The target was VapC from Bacillales, a ribonuclease of a family known from bacterial toxin–antitoxin systems. Its site was a mostly helical surface with hydrophobic, polar and charged side chains, and the binder was a nanobody. All structures and effects described here were computed, and none was confirmed by experiment.

Target sequence: MSRGYLLDTNIAIAILTNESNVIDFIQQASRDKMPIYFSAITVSEVFAGLKHEEQLLAEKLFTSKRCIDVTSEIAKLAGTLRRNFKRKGRKLKTPDALIIETASVHELTLVSRDSDMKSVEQELDIPRLNIDAN

Starting nanobody sequence: EVQLVESGGGLVQPGGSLRLSCTTSTSLFSLTLMGWYRQAPGKQRELVASIFNFGMTDYADSMKGRFTISRDNARNTVFLEMNNLTTEDTAVYYCNAISNSPARDYGDYWGQGTQVTVSS

The predicted pose of the binder on its target:
Amino acid sequence: MSRGYLLDTNIAIAILTNESNVIDFIQQASRDKMPIYFSAITVSEVFAGLKHEEQLLAEKLFTSKRCIDVTSEIAKLAGTLRRNFKRKGRKLKTPDALIIETASVHELTLVSRDSDMKSVEQELDIPRLNIDAN
Amino acid sequence: EVQLVESGGGLVQPGGSLRLSCTTSTSLFSLTLMGWYRQAPGKQRELVASIFNFGMTDYADSMKGRFTISRDNARNTVFLEMNNLTTEDTAVYYCNAISNSPARDYGDYWGQGTQVTVSS
């Protein structure tokens, strides 16, 4: 059983833009007592594209209690994951590998919309939820 | 364009309780984050509690356990229940809303404030 949800960058952006199906998902997670988290990588990616009007909301969403730092353990595992994908002729970008291994180390379910994640889903040892599948 | 009206402030003895209300002119769903801030004389405005339209809450560390934020979407109202008040809680309390509506109501909106005074 998962200890909570790790929300991918696209999901975090959807919260900031008040997208109703994502908001409904988070409301259900709250009713189920499933905590939500973000990788520090996601925080970096969101802030890189952040609009001025989104600044206050993003600061309130990404408090330290919901953000997970990249540790050397996560970094080593992410590098190994990328090497294994490369050996199979597949590219996995570093931000994605870090997010995947953050979910693995913290025993979280990765929540995303990324079709690249769907193409590699069979090789991942972590639970993944595609929010758009339903 | 978003109007926030606070009520429920007043004078209370130490150890007492108050319930603050903030009624909005717009559906609470479109107000992504609602919150209560306070400002004591000579001090900076500080967060007390906030609540997202999806129900997630945050509290300042010093208020955790004594104060509870909640929302009633049917009445477009956000509440702050304040218990075990001390003189250190004396301040003007402000309702705040952050709208992220795609229509064009992006903004950081503030009410006029309501005075809470804790005194023997």
């Amino acid at each position: 059983m998962s200890r909570g949800y790790l929300l991918d960058t696209n999901i975090a952006i959807a919260i900031l833009t008040n997208e109703s199906n994502v908001i409904d998902f988070i409301q259900q997670a709250s009713r189920d007592k499933m905590p939500i988290y973000f990788s520090a990588i996601t925080v970096s990616e969101v802030f890189a594209g952040l609009k001025h009007e989104e600044q206050l909301l993003a600061e309130k969403l990404f408090t330290s209690k919901r953000c997970i730092d990249v540790t050397s353990e996560i970094a080593k595992l992410a590098g190994t994951l990328r090497r294994n994908f490369k050996r199979k002729g597949r590219k996995l970008k570093t931000p994605d590998a870090l997010i995947i291994e953050t979910a693995s180390v913290h025993e979280l379910t990765l929540v995303s919309r990324d079709s690249d994640m769907k193409s590699v889903e069979q090789e991942l040892d972590i639970p993944r939820l595609n929010i758009d599948a339903n | 364009e978003v109007q926030l009206v606070e009520s429920g402030g007043g004078l209370v003895q130490p150890g007492g309780s108050l319930r603050l209300s903030c009624t909005t002119s717009t559906s609470l769903f479109s107000l992504t984050l609602m919150g209560w801030y306070r400002q004591a004389p000579g001090k900076q405005r500080e967060l007390v509690a906030s609540i997202f339209n999806f129900g997630m809450t945050d509290y300042a560390d010093s208020m955790k356990g004594r104060f509870t934020i909640s929302r009633d979407n049917a009445r477009n109202t956000v509440f702050l229940e304040m218990n075990n008040l001390t003189t250190e809680d004396t301040a003007v309390y402000y309702c705040n809303a952050i709208s992220n509506s795609p229509a064009r109501d992006y903004g950081d909106y503030w009410g006029q404030g309501t005075q809470v005074t804790v005194s023997s």

Residues were numbered sequentially along each chain, without an antibody numbering scheme. Every edit was made in the binder, and each variant was built on and compared with the running best, initially the starting design.

For Ser30 to His, Asn53 to His, Thr57 to Gln and Asp58 to Gln together, much weaker binding was computed. Asn53 in CDR2 had hydrogen-bonded to target Asn18 and Gln27, and Asp58 had formed salt bridges with target Lys65 and Arg66, whereas Ser30 and Thr57 had made little contact. Losing those polar links may have mattered, but the variant could not be placed reliably and no edit was isolated.

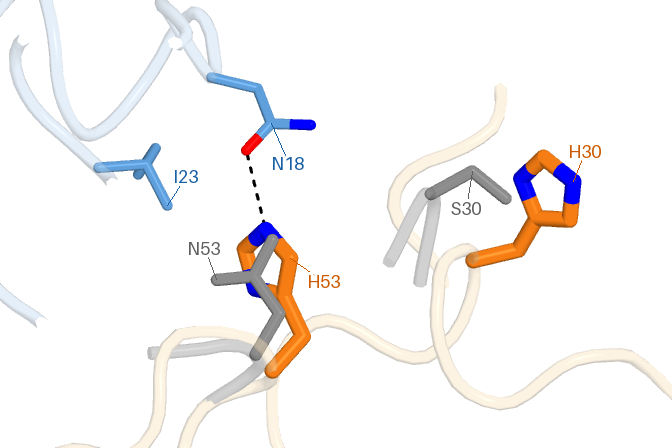
Asn53 to His and Ser30 to His are shown near target Asn18 and Ile23, with old side chains gray, new ones orange and target residues blue. Here and below, any dashes link polar atoms that lie close in one sampled model; the discussion ignores those that don't recur across predictions.

Thr32 to Asn, in CDR1, likely made the nanobody a tighter binder, and it was carried forward. Both side chains lay against target Leu57, so that contact did not explain the gain. Binder Met56 moved from target Arg66 toward Ile26, Ala29 and Ser30, suggesting an indirect improvement in fit.

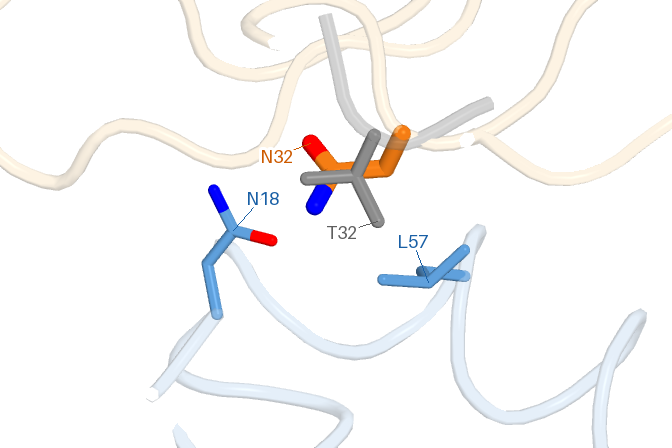
Thr32 to Asn is shown with target Asn18 and Leu57.

Modelling placed Tyr106 to Phe, in CDR3, about level with the running best, which was retained. Without its hydroxyl, the ring still met target Glu53 but no longer His52. Neither the hydroxyl nor the His52 contact appeared important here.

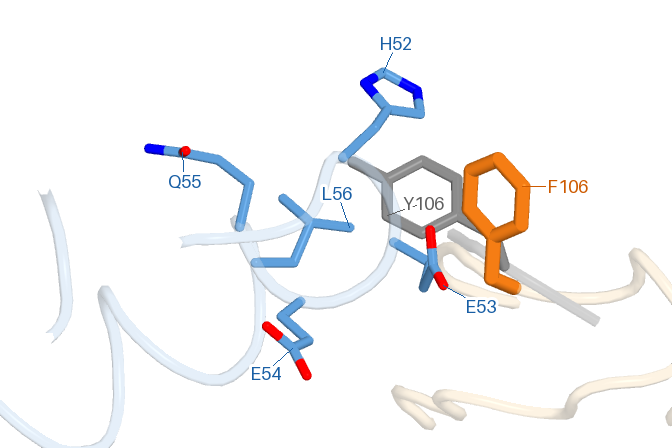
Tyr106 to Phe is shown with target His52 through Leu56.

Phe52 to Trp, in CDR2, produced essentially unaltered predicted binding and was set aside. The larger ring kept target Leu57 and Leu61 and also reached Lys60. Binder Met56, however, shifted back toward target Arg66 and away from Ile26, Ala29 and Ser30, perhaps offsetting the added contact.

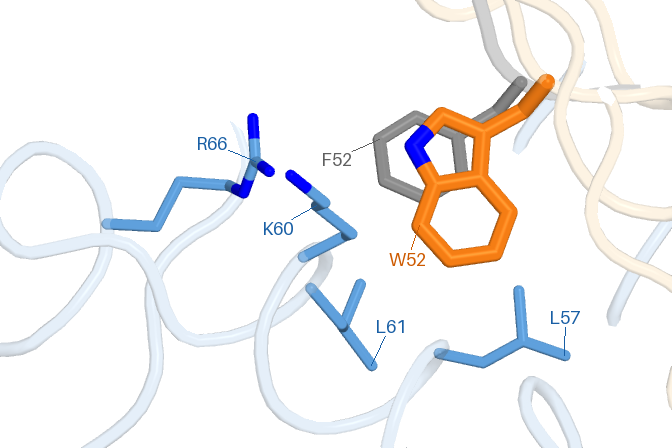
Phe52 to Trp is shown with target Leu57, Lys60, Leu61 and Arg66.

Tyr106 to Trp seemed inconsequential for predicted binding and was not kept. Like phenylalanine, tryptophan rested against target Glu53 and gave up His52. The position evidently had room for a larger ring but gained nothing from it.

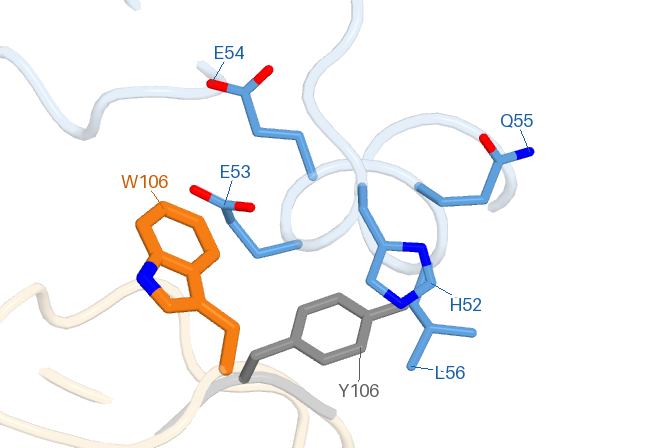
Tyr106 to Trp is shown with target His52 through Leu56.

Owing to Phe52 to Met, the modelled complex weakened greatly. Methionine reached target Lys60 but left Leu57 and Leu61, and the hydrogen bond from binder framework Tyr37 to target Lys60 disappeared. Since tryptophan had been tolerated, a broad, rigid ring probably covered these leucines better than a flexible chain could.

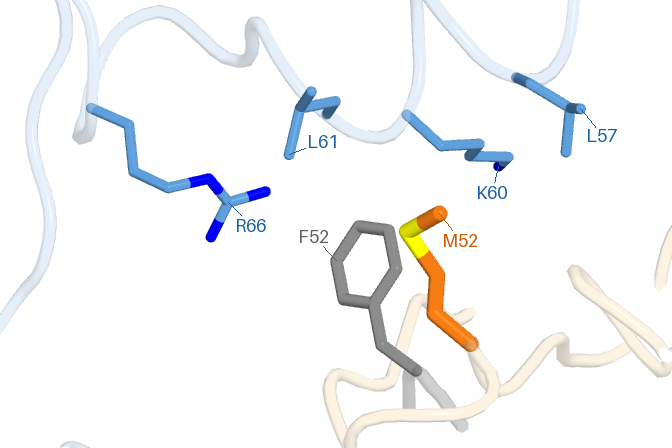
Phe52 to Met is shown with target Leu57, Lys60, Leu61 and Arg66.

For Asp58 to Glu, Pro102 to Lys, Tyr106 to Leu and Asp108 to Ser together, weaker binding was computed. Glu58 preserved the salt bridges to target Lys65 and Arg66, and position 102 remained without a stable contact. Leu106 kept target His52 but lost Glu53, while Ser108 only grazed target Leu56, where aspartate had rested. The reduced CDR3 contact was a plausible but unisolated cause.

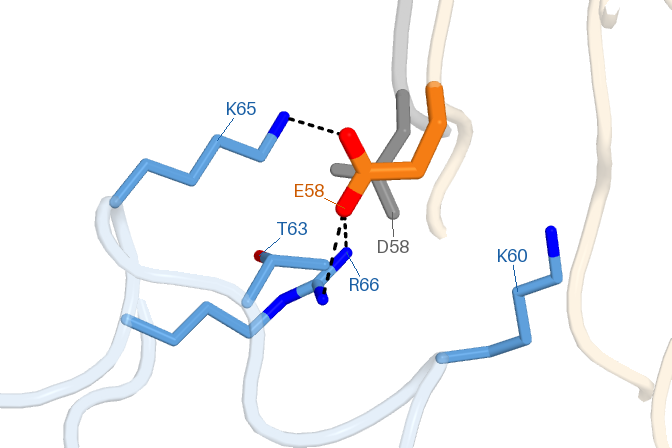
Asp58 to Glu is shown with target Lys60, Thr63, Lys65 and Arg66.

Met56 to Lys, in CDR2, likely made the nanobody a far looser binder. Methionine had nestled among target Ile26, Ala29, Ser30 and Ile36, whereas the lysine variant had no dependable placement. A positive charge was probably ill suited to this largely nonpolar patch, with target Lys65 and Arg66 nearby.

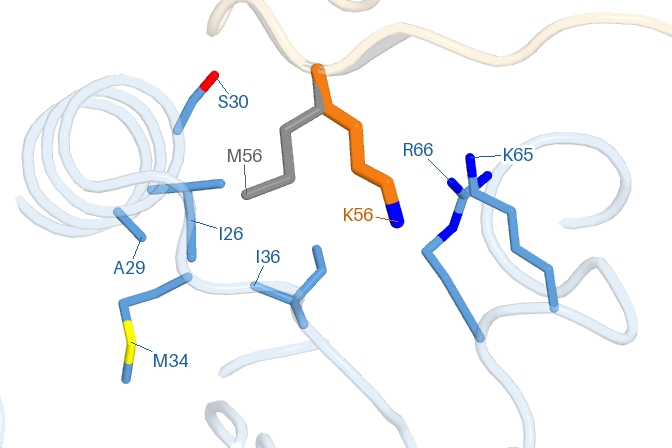
Met56 to Lys is shown near target Ile26, Ala29, Ser30 and Ile36, with the variant laid onto the earlier design's pose.

Modelling placed Asp108 to Asn, in CDR3, above the running best, and it was carried forward. Both residues lay against target Leu56, and contacts elsewhere were lost rather than gained. A neutral amide may have been easier to hold beside a leucine than a carboxylate, although the contacts alone did not account for the result.

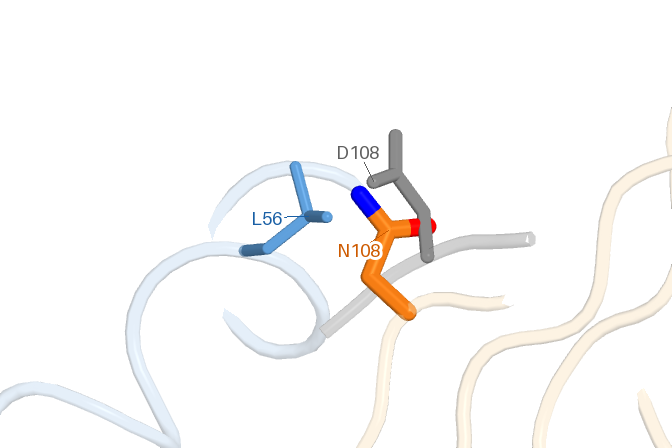
Asp108 to Asn is shown with target Leu56.

Tyr106 to His produced about the same predicted binding and was not adopted. Tyrosine had rested against target Glu53, whereas the smaller, polar ring made no lasting contact. That particular contact thus seemed dispensable.

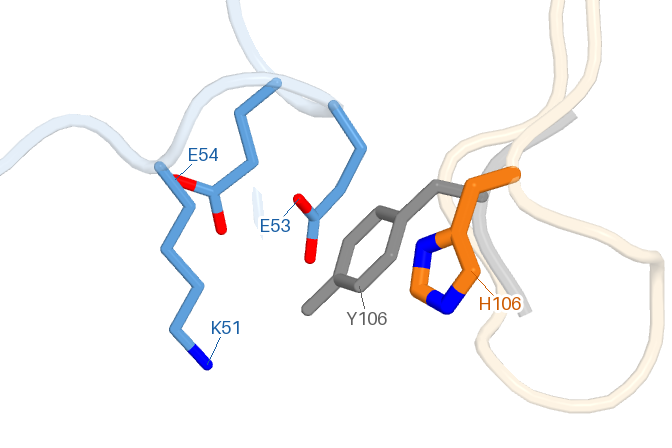
Tyr106 to His is shown with target Lys51, Glu53 and Glu54.

Phe54 to Met, Met56 to Thr, Asp58 to His and Asn100 to Val together seemed highly unfavorable to predicted binding. Phe54 had lain among target Ile15, Ile23, Ile26 and Gln27, next to the patch covered by Met56. Asp58 had supplied salt bridges, and Asn100 had hydrogen-bonded to the backbone of target Leu16. With all of these replaced, the binding position became uncertain, and the loss could not be apportioned.

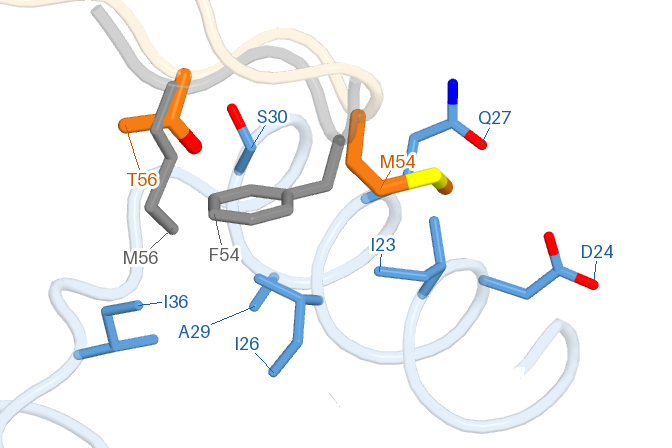
Phe54 to Met and Met56 to Thr are shown near target Ile23, Ile26, Gln27 and Ile36, with the variant laid onto the earlier design's pose.

With Phe29 to Arg, Thr57 to Ile, Asn100 to Trp and Tyr106 to Phe, the modelled complex stayed about as strong as before, and the running best stood. Arg29 added hydrogen bonds to target Ser20 and a salt bridge to Asp24, while Ile57 kept a backbone bond to target Lys65. Trp100 traded its backbone hydrogen bond for contact with target Leu16, Thr17 and Glu54, and Phe106 spread across target Glu53, Glu54 and Leu56. More contacts brought no net predicted gain.

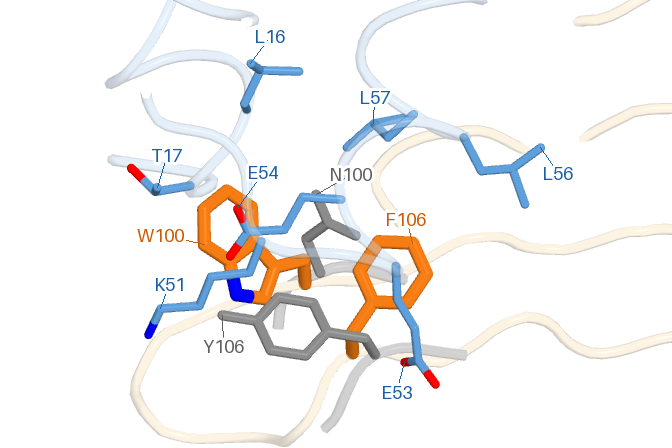
Asn100 to Trp and Tyr106 to Phe are shown with target Leu16, Thr17, Glu53, Glu54, Leu56 and Leu57.

For Tyr106 to Phe alone, now with Asn108 present, tighter binding was computed, and the edit was carried forward. The ring still met target Glu53, but binder Asn32 gained a hydrogen bond to the backbone of target Leu16, and binder Asn100 gained one to target Glu54. Because the same edit had been neutral alongside Asp108, its benefit probably depended on how the surrounding loop settled.

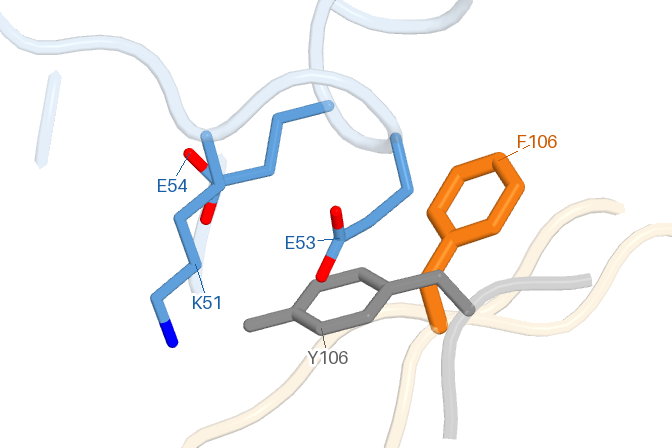
Tyr106 to Phe is shown with target Lys51, Glu53 and Glu54.

Asn100 to Leu, in CDR3, likely made the nanobody a looser binder. Leucine lay against target Glu53, Glu54 and Leu57 but could not reproduce the hydrogen bonds to Glu54 and the Leu16 backbone. Binder Phe29 and Asn32 also lost hydrogen bonds. In this setting, the added packing apparently did not repay those losses.

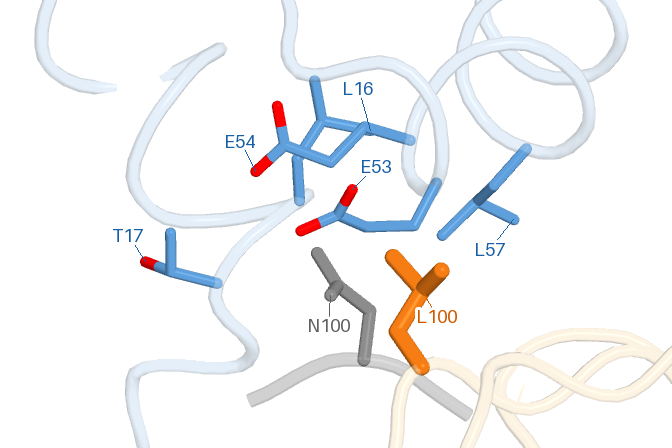
Asn100 to Leu is shown with target Leu16, Thr17, Glu53, Glu54 and Leu57.

Modelling placed Phe106 to Leu far below the running best. Leucine still touched target Glu53, although binder Asn32 lost contact with target Asn18, and binder Met56 with target Ile26 and Ser30. The local contact did not explain the drop. Since every ring tried here had been tolerated, aromatic shape may have helped to organize CDR3.

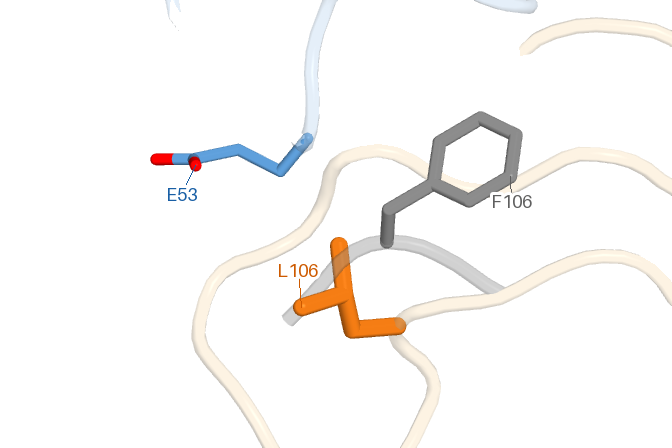
Phe106 to Leu is shown with target Glu53, with the old binder laid onto the new pose.

Asn100 to Leu, Pro102 to Arg, Gly107 to Ser and Asn108 to Asp together produced weaker predicted binding. Leu100 again exchanged hydrogen bonds for packing, while Arg102 added a backbone hydrogen bond with target Thr17 and reached Glu19. Ser107 and Asp108 made no stable contact, and binder Tyr37 lost its bond to target Lys60. The result agreed with the single edits at positions 100 and 108, without isolating either.

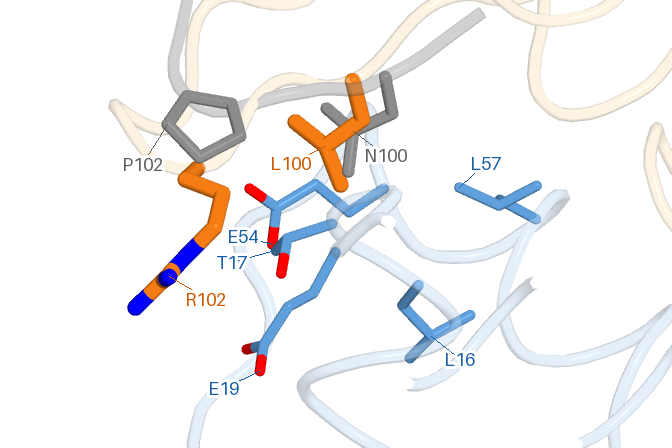
Asn100 to Leu and Pro102 to Arg are shown with target Leu16, Thr17, Glu19, Glu54 and Leu57.

Phe52 to Trp, Ser99 to Arg, Asn100 to Leu and Asp105 to Glu together seemed favorable to predicted binding, and all were carried forward. Trp52 added target Leu57 to the Lys60 and Leu61 contacts, and Leu100 gave up its hydrogen bonds to lie among target Leu16, Thr17, Glu54 and Leu57. Positions 99 and 105 had no steady contact before or after, but binder Arg104 gained a hydrogen bond to the backbone of target Gly49. Trp52 alone had been neutral and Leu100 alone unfavorable, so the gain may have come from the combination reshaping CDR3.

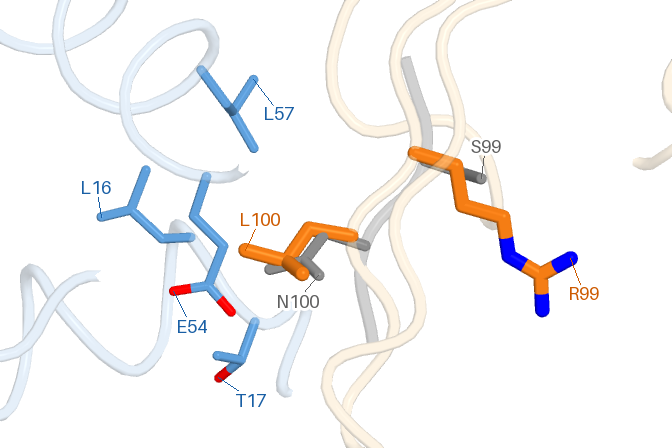
Asn100 to Leu and Ser99 to Arg are shown with target Leu16, Thr17, Glu54 and Leu57.

With Ser30 to Asn, in CDR1, the modelled complex stayed about as strong as before, and the edit was not kept. Either side chain only brushed target Asn18, consistent with a peripheral position.

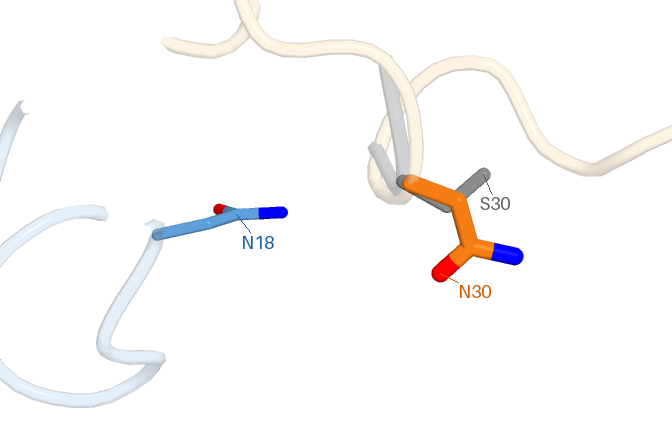
Ser30 to Asn is shown with target Asn18.

The best design overall carried Thr32 to Asn, Phe52 to Trp, Ser99 to Arg, Asn100 to Leu, Asp105 to Glu, Tyr106 to Phe and Asp108 to Asn. It had a confidently modelled interface and was predicted to bind far better than the starting design.

Final nanobody sequence: EVQLVESGGGLVQPGGSLRLSCTTSTSLFSLNLMGWYRQAPGKQRELVASIWNFGMTDYADSMKGRFTISRDNARNTVFLEMNNLTTEDTAVYYCNAIRLSPAREFGNYWGQGTQVTVSS

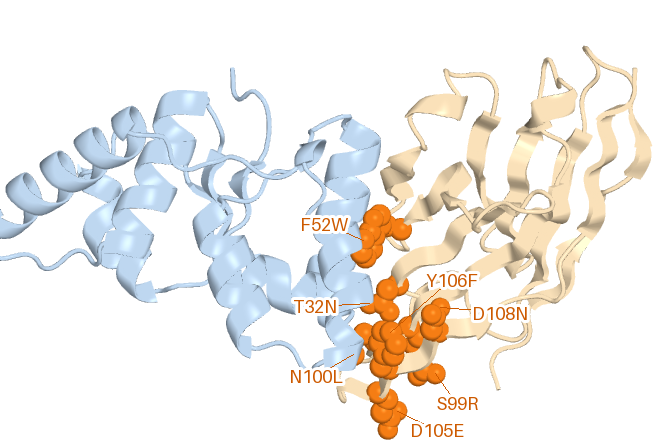
The whole final complex is shown with the target pale blue, the binder pale orange and side chains differing from the start as orange spheres.

Taken together, the predictions favored an aromatic ring at binder position 52 over target Leu57, Lys60 and Leu61, and nonpolar Phe54 and Met56 against the patch formed by target Ile15, Ile23, Ile26 and Ile36. They also favored a ring at binder position 106, preferably phenylalanine, and asparagine at positions 32 and 108. Binder Leu33 and Ile98 covered target Leu57 and Lys60, while binder Tyr37, Asn53, Asp58 and Arg104 made polar links to target Lys60, Asn18, Arg66 and Glu54, respectively. None of these was tested alone, nor was Phe54. The predictions disfavored methionine at binder position 52, lysine at 56, leucine at 106 and replacing several CDR2 contacts at once. At position 100 they favored hydrogen-bonding asparagine unless leucine came with the accompanying edits at 52, 99 and 105.